# Mutating a minibinder against a Bradyrhizobium PAS domain

Target, from a Bradyrhizobium PAS domain-containing protein: MPRKRTEEFLAAIVENVPEGILVKDARNLRYLFVNKAAEEMIGMSRSEIMGKTPRELFPIQAAELIEKRDRQLLERKQQLEAIVDTVDNPVRGRRTIAVRRLQIGGPDRESHLFVSMVEDRTGQAEVAAQTGVAA

Starting binder, 72 residues: MDELYERRFEEMERRFDEAFERNGGHVTPEALKAHTDQLVDLYRAAKREGASPAFLERYAKPINIQMWGQYA

Structure prediction before any mutation:
């Protein structure tokens, strides 16, 4: 009883946080979960994403980078990336993003997951720049 | 105008795929970013030169998928 209600609360939180979240089975590289923010960032519905691999979903070059980063997570046995980058969105303009990638569980465990979390920090960067420009 | 920019987008993607295969199926994050930046530049040039709204919408999605997909 308490476990089921807690699962519903956690699902609602993850679904509605502003950060894009994608979860992939580390053994077969198939997506197991995407939240609403991730759908909006990528421009693909969860029905298009769920159960697919990066190579089935993305251009081959992007998929190769995802797989390369997943291998690096395995090799380092830790959280692989916490980076801040700028990307140039054709409709929304230049975006500042923060990316965190991690693994949960492990090859010797019951489950092994790769998790990607992507945050659009452009609003934070714009506020900081406006304060700094005024100075 | 649409047809001109469609050809340019296709050529740019083709060259990127060809380079990927020449490099043994590898790409750096920097090379992917340079490619997506070039696609965005081409999109903006098409917009400035009067490409139709339908054309612009059609090509914004693939650019966005490649740009964000690398972080999925």
């Amino acid at each position: 009883m308490p476990r089921k209600r807690t699962e519903e609360f956690l699902a609602a939180i993850v679904e509605n946080v502003p950060e894009g979240i994608l979860v992939k089975d580390a053994r077969n590289l198939r997506y197991l979960f995407v939240n609403k923010a991730a759908e909006e960032m990528i421009g693909m519905s969860r029905s298009e994403i769920m159960g697919k691999t990066p190579r089935e979903l993305f251009p081959i070059q992007a998929a190769e980078l995802i797989e390369k980063r997943d291998r690096q997570l395995l090799e380092r046995k830790q959280q692989l990336e916490a980076i801040v980058d700028t990307v140039d969105n054709p409709v929304r303009g230049r975006r500042t993003i923060a990316v965190r990638r991690l693994q949960i569980g492990g090859p010797d465990r019951e489950s092994h997951l790769f998790v990607s979390m992507v945050e659009d920090r452009t609003g934070q960067a714009e506020v900081a720049a406006q304060t700094g420009v005024a100075a | 105008m649409d047809e001109l920019y469609e050809r340019r987008f296709e050529e740019m993607e083709r060259r990127f795929d060809e380079a990927f295969e020449r490099n043994g199926g590898h790409v750096t994050p920097e090379a992917l970013k340079a490619h997506t930046d070039q696609l965005v530049d081409l999109y903006r040039a098409a917009k400035r030169e009067g490409a139709s709204p339908a054309f612009l919408e059609r090509y914004a999605k693939p650019i966005n998928i490649q740009m964000w997909g690398q972080y999925a």

The target site includes a helix bearing Gln61, Glu64 and Leu65, a strand and loop running from Asp85 to Pro90, and a hydrophobic patch around Leu22, Met41 and Ile42. All structures and binding effects here are computed, not measured.

Each step mutates the template, the best binder so far, which changes only when a variant improves on it.

## 1. F16V

Q: Is the F16V variant predicted to bind more strongly?

A: No, it appears to bind more weakly. Binder Phe16 rests against target Gln61, which the smaller valine hardly reaches. Hydrogen bonds to target Gln61 and Glu64 and a salt bridge to Asp85 also disappear.

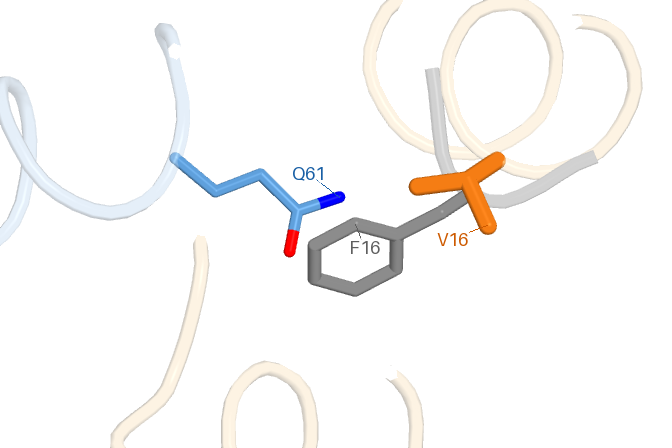
F16V beside target Gln61, with the old side chain gray, the new one orange and the target blue. Throughout, dashed lines are the polar contacts of just the one model drawn; the description keeps to bonds found in a majority of the models.

## 2. D37N

Q: Does D37N compromise predicted binding?

A: No, it roughly matches the template. Asparagine removes a negative charge near target Asp88 but makes little contact, suggesting that the repulsion costs little.

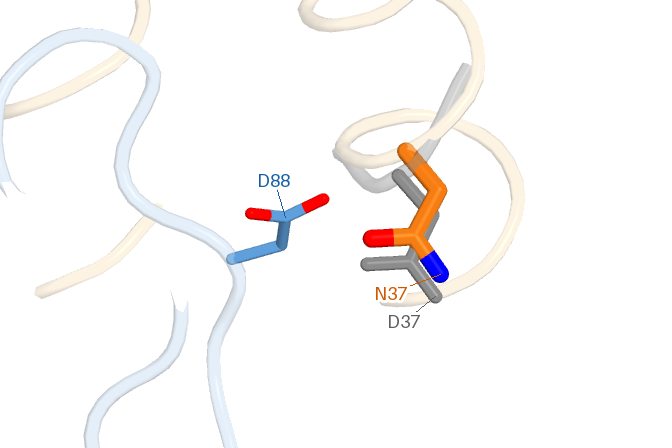
D37N beside target Asp88.

## 3. F20Y+G25N+K33L+Q70P

Q: Is F20Y+G25N+K33L+Q70P expected to bind more tightly?

A: No, far less tightly, and it cannot be placed reliably on the target. In the template, binder Lys33 pairs with target Asp85, and binder Gln70 meets target Ala62 and Arg69. Leucine cannot form that salt bridge and proline may disrupt helix 3, but neither mutation is tested alone.

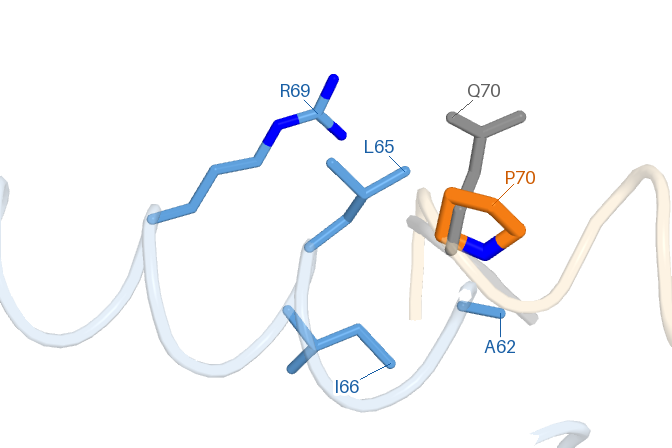
Q70P with target Ala62, Leu65, Ile66 and Arg69.

## 4. N64R

Q: Would N64R make modelled binding worse or better?

A: Neither. Binder Asn64 hydrogen-bonds to target Asn89 and the backbone of Met41 and Ile42. Arginine simply lies against the latter two, so those bonds seem replaceable.

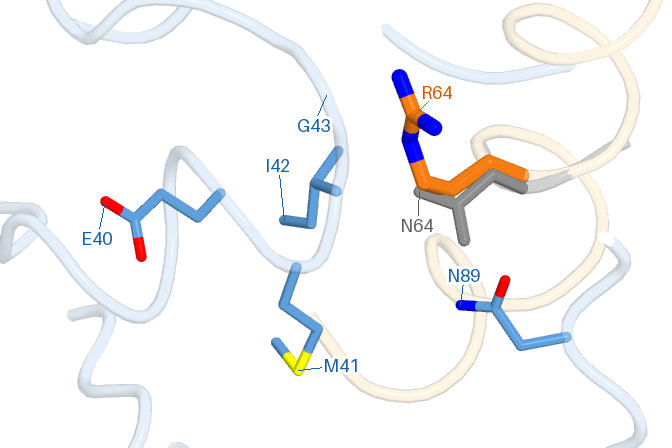
N64R with target Met41, Ile42 and Asn89.

## 5. G69E

Q: Does G69E weaken or strengthen the predicted association?

A: It weakens it greatly. Binder Gly69 only grazes the target, whereas glutamate presses against target Phe58, Pro59 and Ala62, and neighboring binder residues lose their packing. A charged side chain probably fits this tight, nonpolar space poorly.

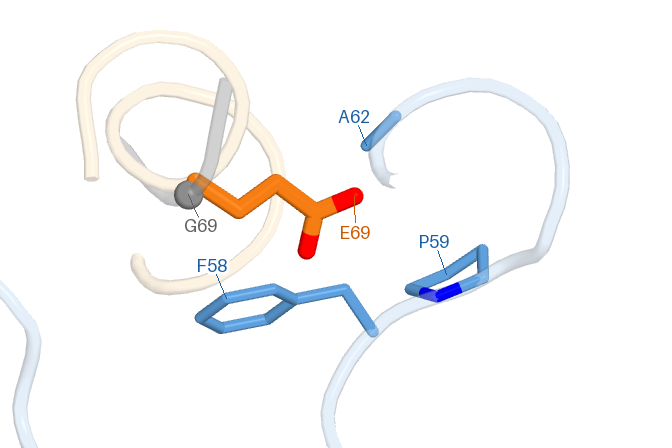
G69E with target Phe58, Pro59 and Ala62.

## 6. F16Y

Q: Predicted gain, loss or no change from F16Y?

A: Loss. Tyrosine gives up most of the contact with target Gln61, as valine does. Since both smaller and larger replacements do worse, phenylalanine's particular fit seems to matter.

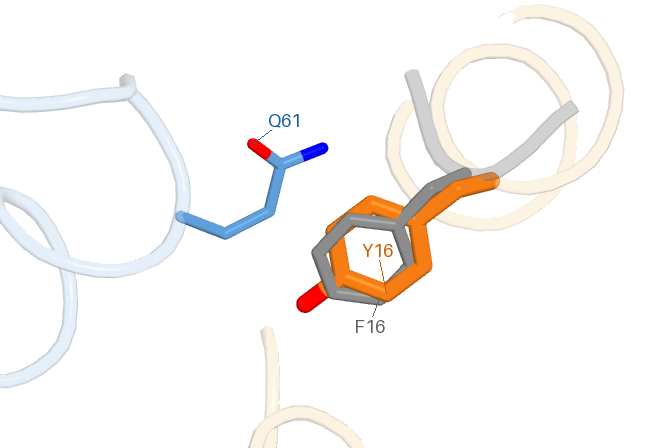
F16Y beside target Gln61.

## 7. D17N+F20L+V27L+Y43L

Q: Is D17N+F20L+V27L+Y43L predicted to bind more strongly?

A: No, more weakly. Binder positions 17, 20 and 27 let go of the target helix around Gln61, while binder Leu43 keeps target Pro90 and adds Val91. Several new contacts with target Val91 apparently fail to compensate.

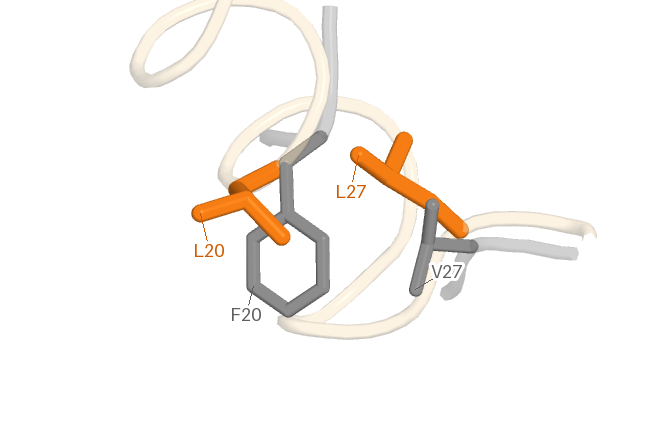
V27L and F20L, with the old binder laid onto the new pose.

## 8. D17E+G25D+P29T+A72S

Q: Does D17E+G25D+P29T+A72S compromise computed binding?

A: Yes, it does. Binder position 17 loses its hydrogen bond to target Gln61, and position 29 trades packing against target Leu65 for a hydrogen bond to Arg69. Binder positions 25 and 72 keep their contacts, but no single cause is isolated.

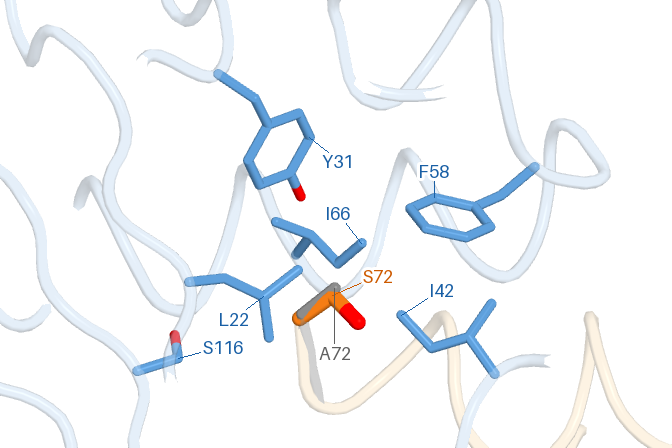
A72S with target Leu22, Tyr31, Phe58 and Ser116.

## 9. A72L

Q: Is A72L expected to bind more tightly than the template?

A: Yes, more tightly, and it becomes the template. The binder's last residue keeps target Leu22, exchanges Phe58 for Ile42, and adds a backbone hydrogen bond to target Lys24. Leucine plausibly fills this hydrophobic patch better than alanine.

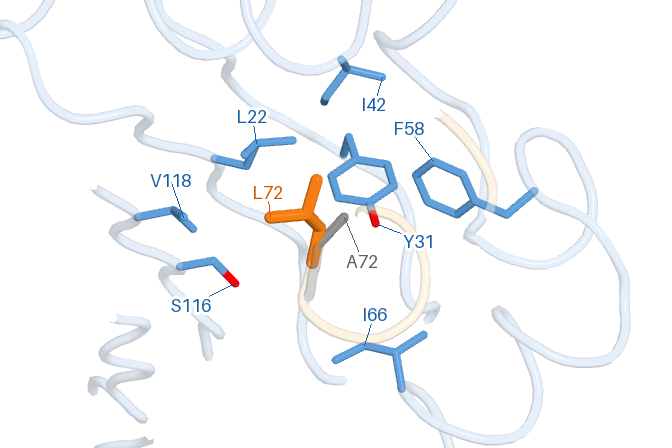
A72L with target Leu22, Ile42, Phe58 and Val118.

## 10. G25K+D37R+Q66I+Y71Q

Q: Would G25K+D37R+Q66I+Y71Q make predicted binding worse or better?

A: Worse. Binder Arg37 gains a salt bridge to target Asp88, but binder Arg44 loses its own. Binder Gln71 still touches target Ile97 and Val99, yet lacks tyrosine's hydrogen bond and packing with Asp85. Losing the ring may contribute, though four mutations act together.

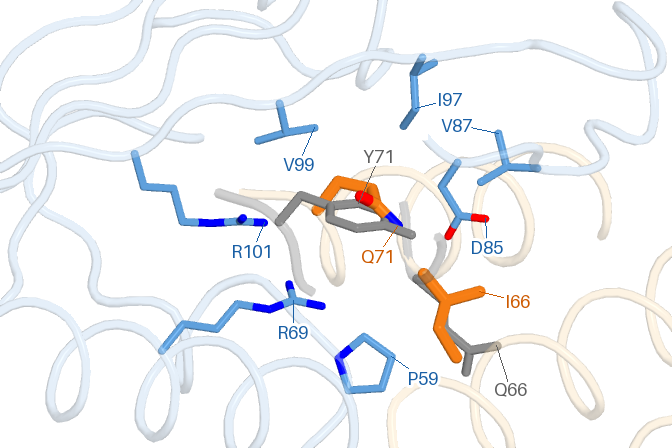
Y71Q and Q66I with target Pro59, Asp85, Ile97 and Val99.

## 11. F16Y+F20L+R44A+Y71Q

Q: Does F16Y+F20L+R44A+Y71Q weaken or strengthen the modelled association?

A: It weakens it sharply. Binder positions 16 and 20 lose much of their hold on the target helix, binder Ala44 cannot pair with target Asp88, and binder Gln71 leaves target Ile97 and Val99. Losses across the site probably add up.

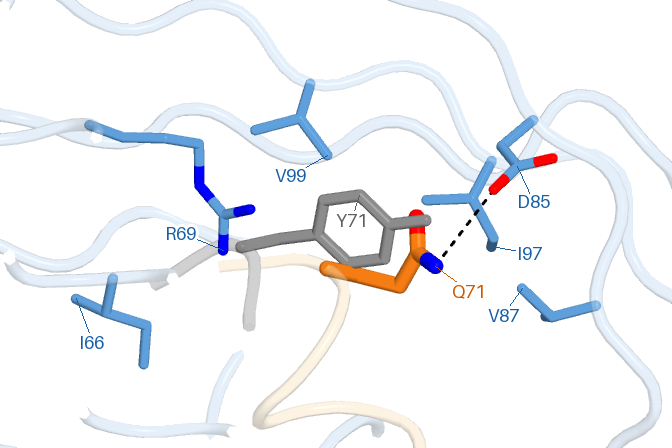
Y71Q with target Asp85, Val87, Ile97 and Val99.

## 12. N64I

Q: Gain, loss or no change in predicted binding from N64I?

A: Essentially no change. Isoleucine replaces asparagine's hydrogen bonds with packing against target Asn89 and Pro90, again suggesting a tolerant position.

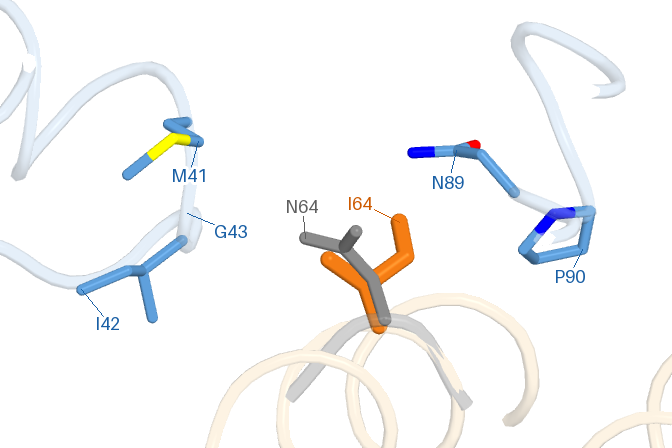
N64I with target Met41, Ile42, Asn89 and Pro90.

## 13. R44Q+N64L+M67L+L72F

Q: Is R44Q+N64L+M67L+L72F predicted to bind more strongly?

A: No, it appears comparable. Binder Phe72 reaches further, to target Ala38, Met41 and Val118, and the new leucines lie along target Val87, Asn89 and Pro90. Binder Gln44, however, forfeits the salt bridge to target Asp88. Gains and losses may cancel.

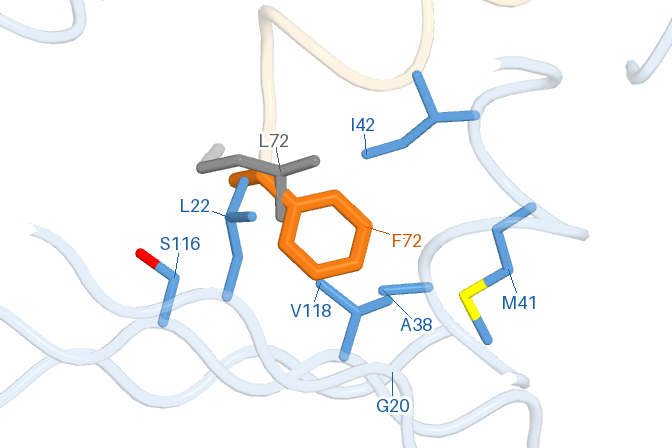
L72F with target Leu22, Ala38, Met41, Ile42 and Val118.

## 14. F20H

Q: Does F20H compromise predicted binding?

A: Yes. Histidine stays against target Ile60 and Gln61 and hydrogen-bonds to Glu64 instead of packing against it. Phenylalanine's larger, nonpolar face seems worth more than that bond.

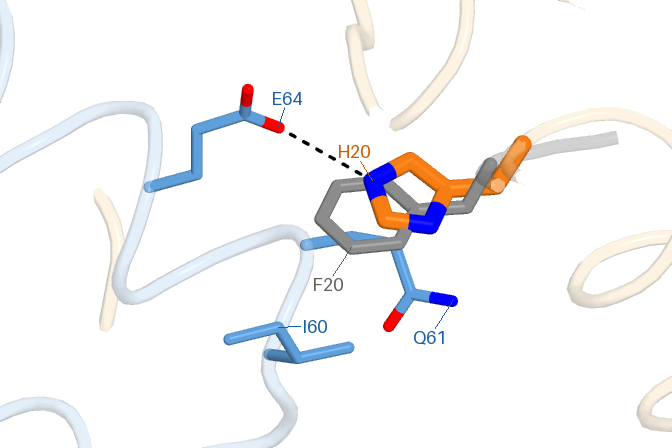
F20H with target Ile60, Gln61 and Glu64.

## 15. D41A

Q: Is D41A expected to bind more tightly?

A: No, about as tightly. Binder Asp41 has no persistent target contact in this template, and alanine makes none either.

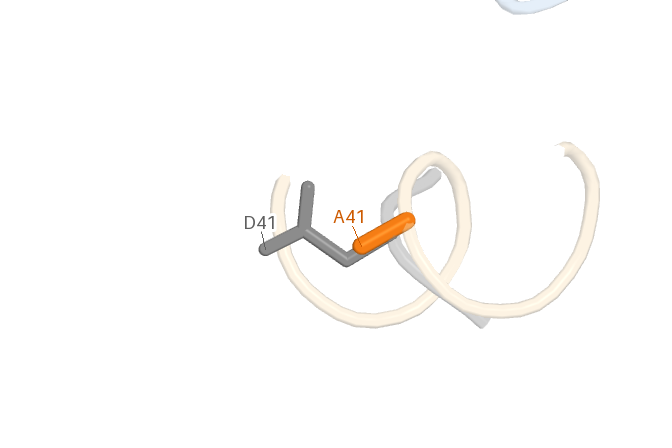
D41A, with no target residue near enough to draw.

## 16. G25K

Q: Would G25K make computed binding worse or better?

A: Neither. Lysine, like glycine, only brushes target Glu64 and forms no salt bridge. Binder His26 loses its hydrogen bond to that residue without evident cost.

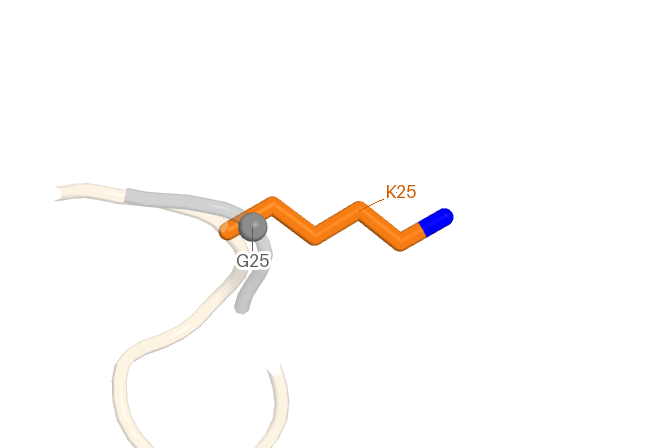
G25K, with no target residue near enough to draw.

## 17. W68F

Q: Does W68F weaken or strengthen the predicted association?

A: It does neither. Phenylalanine loses tryptophan's hydrogen bond to the target backbone but still covers target Met41, Ile42, Ile97 and Val118. A smaller aromatic ring seems sufficient.

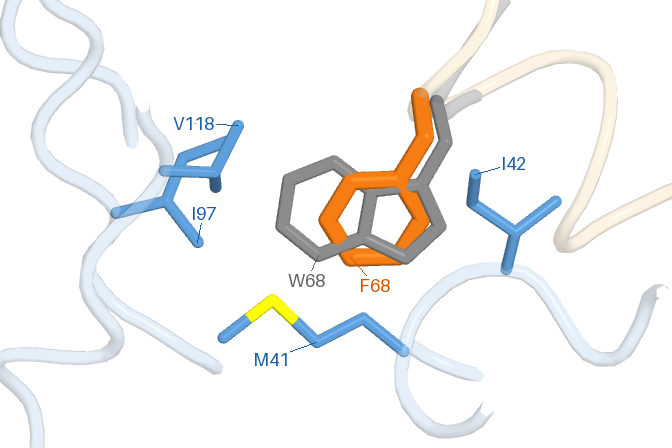
W68F with target Met41, Ile42, Ile97 and Val118.

## 18. V40H

Q: Predicted gain, loss or no change from V40H?

A: Loss. Histidine keeps valine's contacts with target Asp88 and Pro90, adds Asn89, and hydrogen-bonds to the Asp88 backbone. Yet binder Arg44 loses its bond to the target Asn89 backbone, so the ring may crowd this loop.

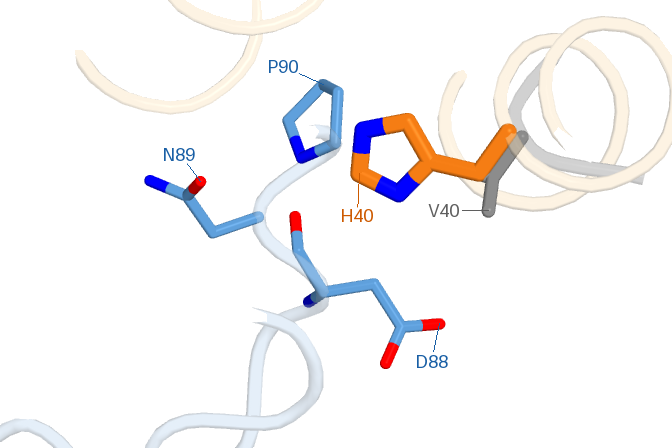
V40H with target Asp88, Asn89 and Pro90.

## 19. N64I+Q66M+M67Q+W68Y

Q: Is N64I+Q66M+M67Q+W68Y predicted to bind more strongly?

A: Yes, it appears to, and it becomes the template. Binder Ile64 trades hydrogen bonds for packing against target Asn89 and Pro90, while binder Met66 keeps target Pro59. Binder Gln67 stays on target Val87 and adds a hydrogen bond to the Asp88 backbone, which methionine's side chain cannot donate. Binder Tyr68 touches target Met41 and Val87, leaving Ile42, Ile97 and Val118. N64I alone is neutral, so the gain presumably needs the others, but none can be singled out.

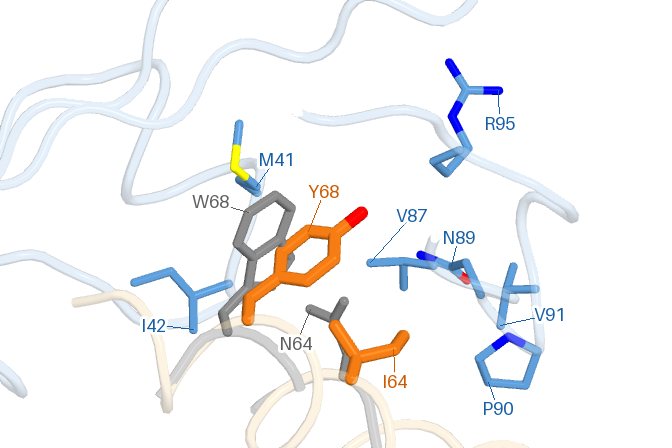
W68Y and N64I with target Met41, Val87, Asn89 and Pro90.

## What the predictions favor

The best design carries A72L+N64I+Q66M+M67Q+W68Y: MDELYERRFEEMERRFDEAFERNGGHVTPEALKAHTDQLVDLYRAAKREGASPAFLERYAKPIIIMQYGQYL

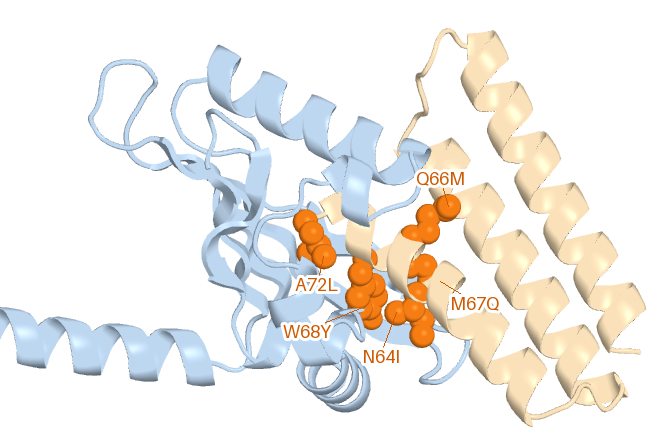
The final complex, with the target pale blue, the binder pale orange and side chains changed from the start as orange spheres.

Against the target's Gln61 helix, the predictions favor phenylalanine at binder positions 16 and 20. Along target Asp85 to Pro90, they favor compact binder Val40, and the best design retains salt bridges from binder Lys33 and Arg44, though neither is tested alone.

At the binder's C-terminal end, they favor leucine over alanine at 72, glycine at 69 and probably tyrosine at 71. Every residue tried at 68 is aromatic, and binder Tyr68 does best in company with Ile64, Met66 and Gln67. Binder positions 25, 37, 41 and 64 tolerate the single mutations tried.

The predictions argue against glutamate at binder position 69, histidine at 20 or 40, valine or tyrosine at 16 and, less certainly, proline in helix 3. On this target, an added hydrogen bond or salt bridge does not reliably make up for disturbed packing.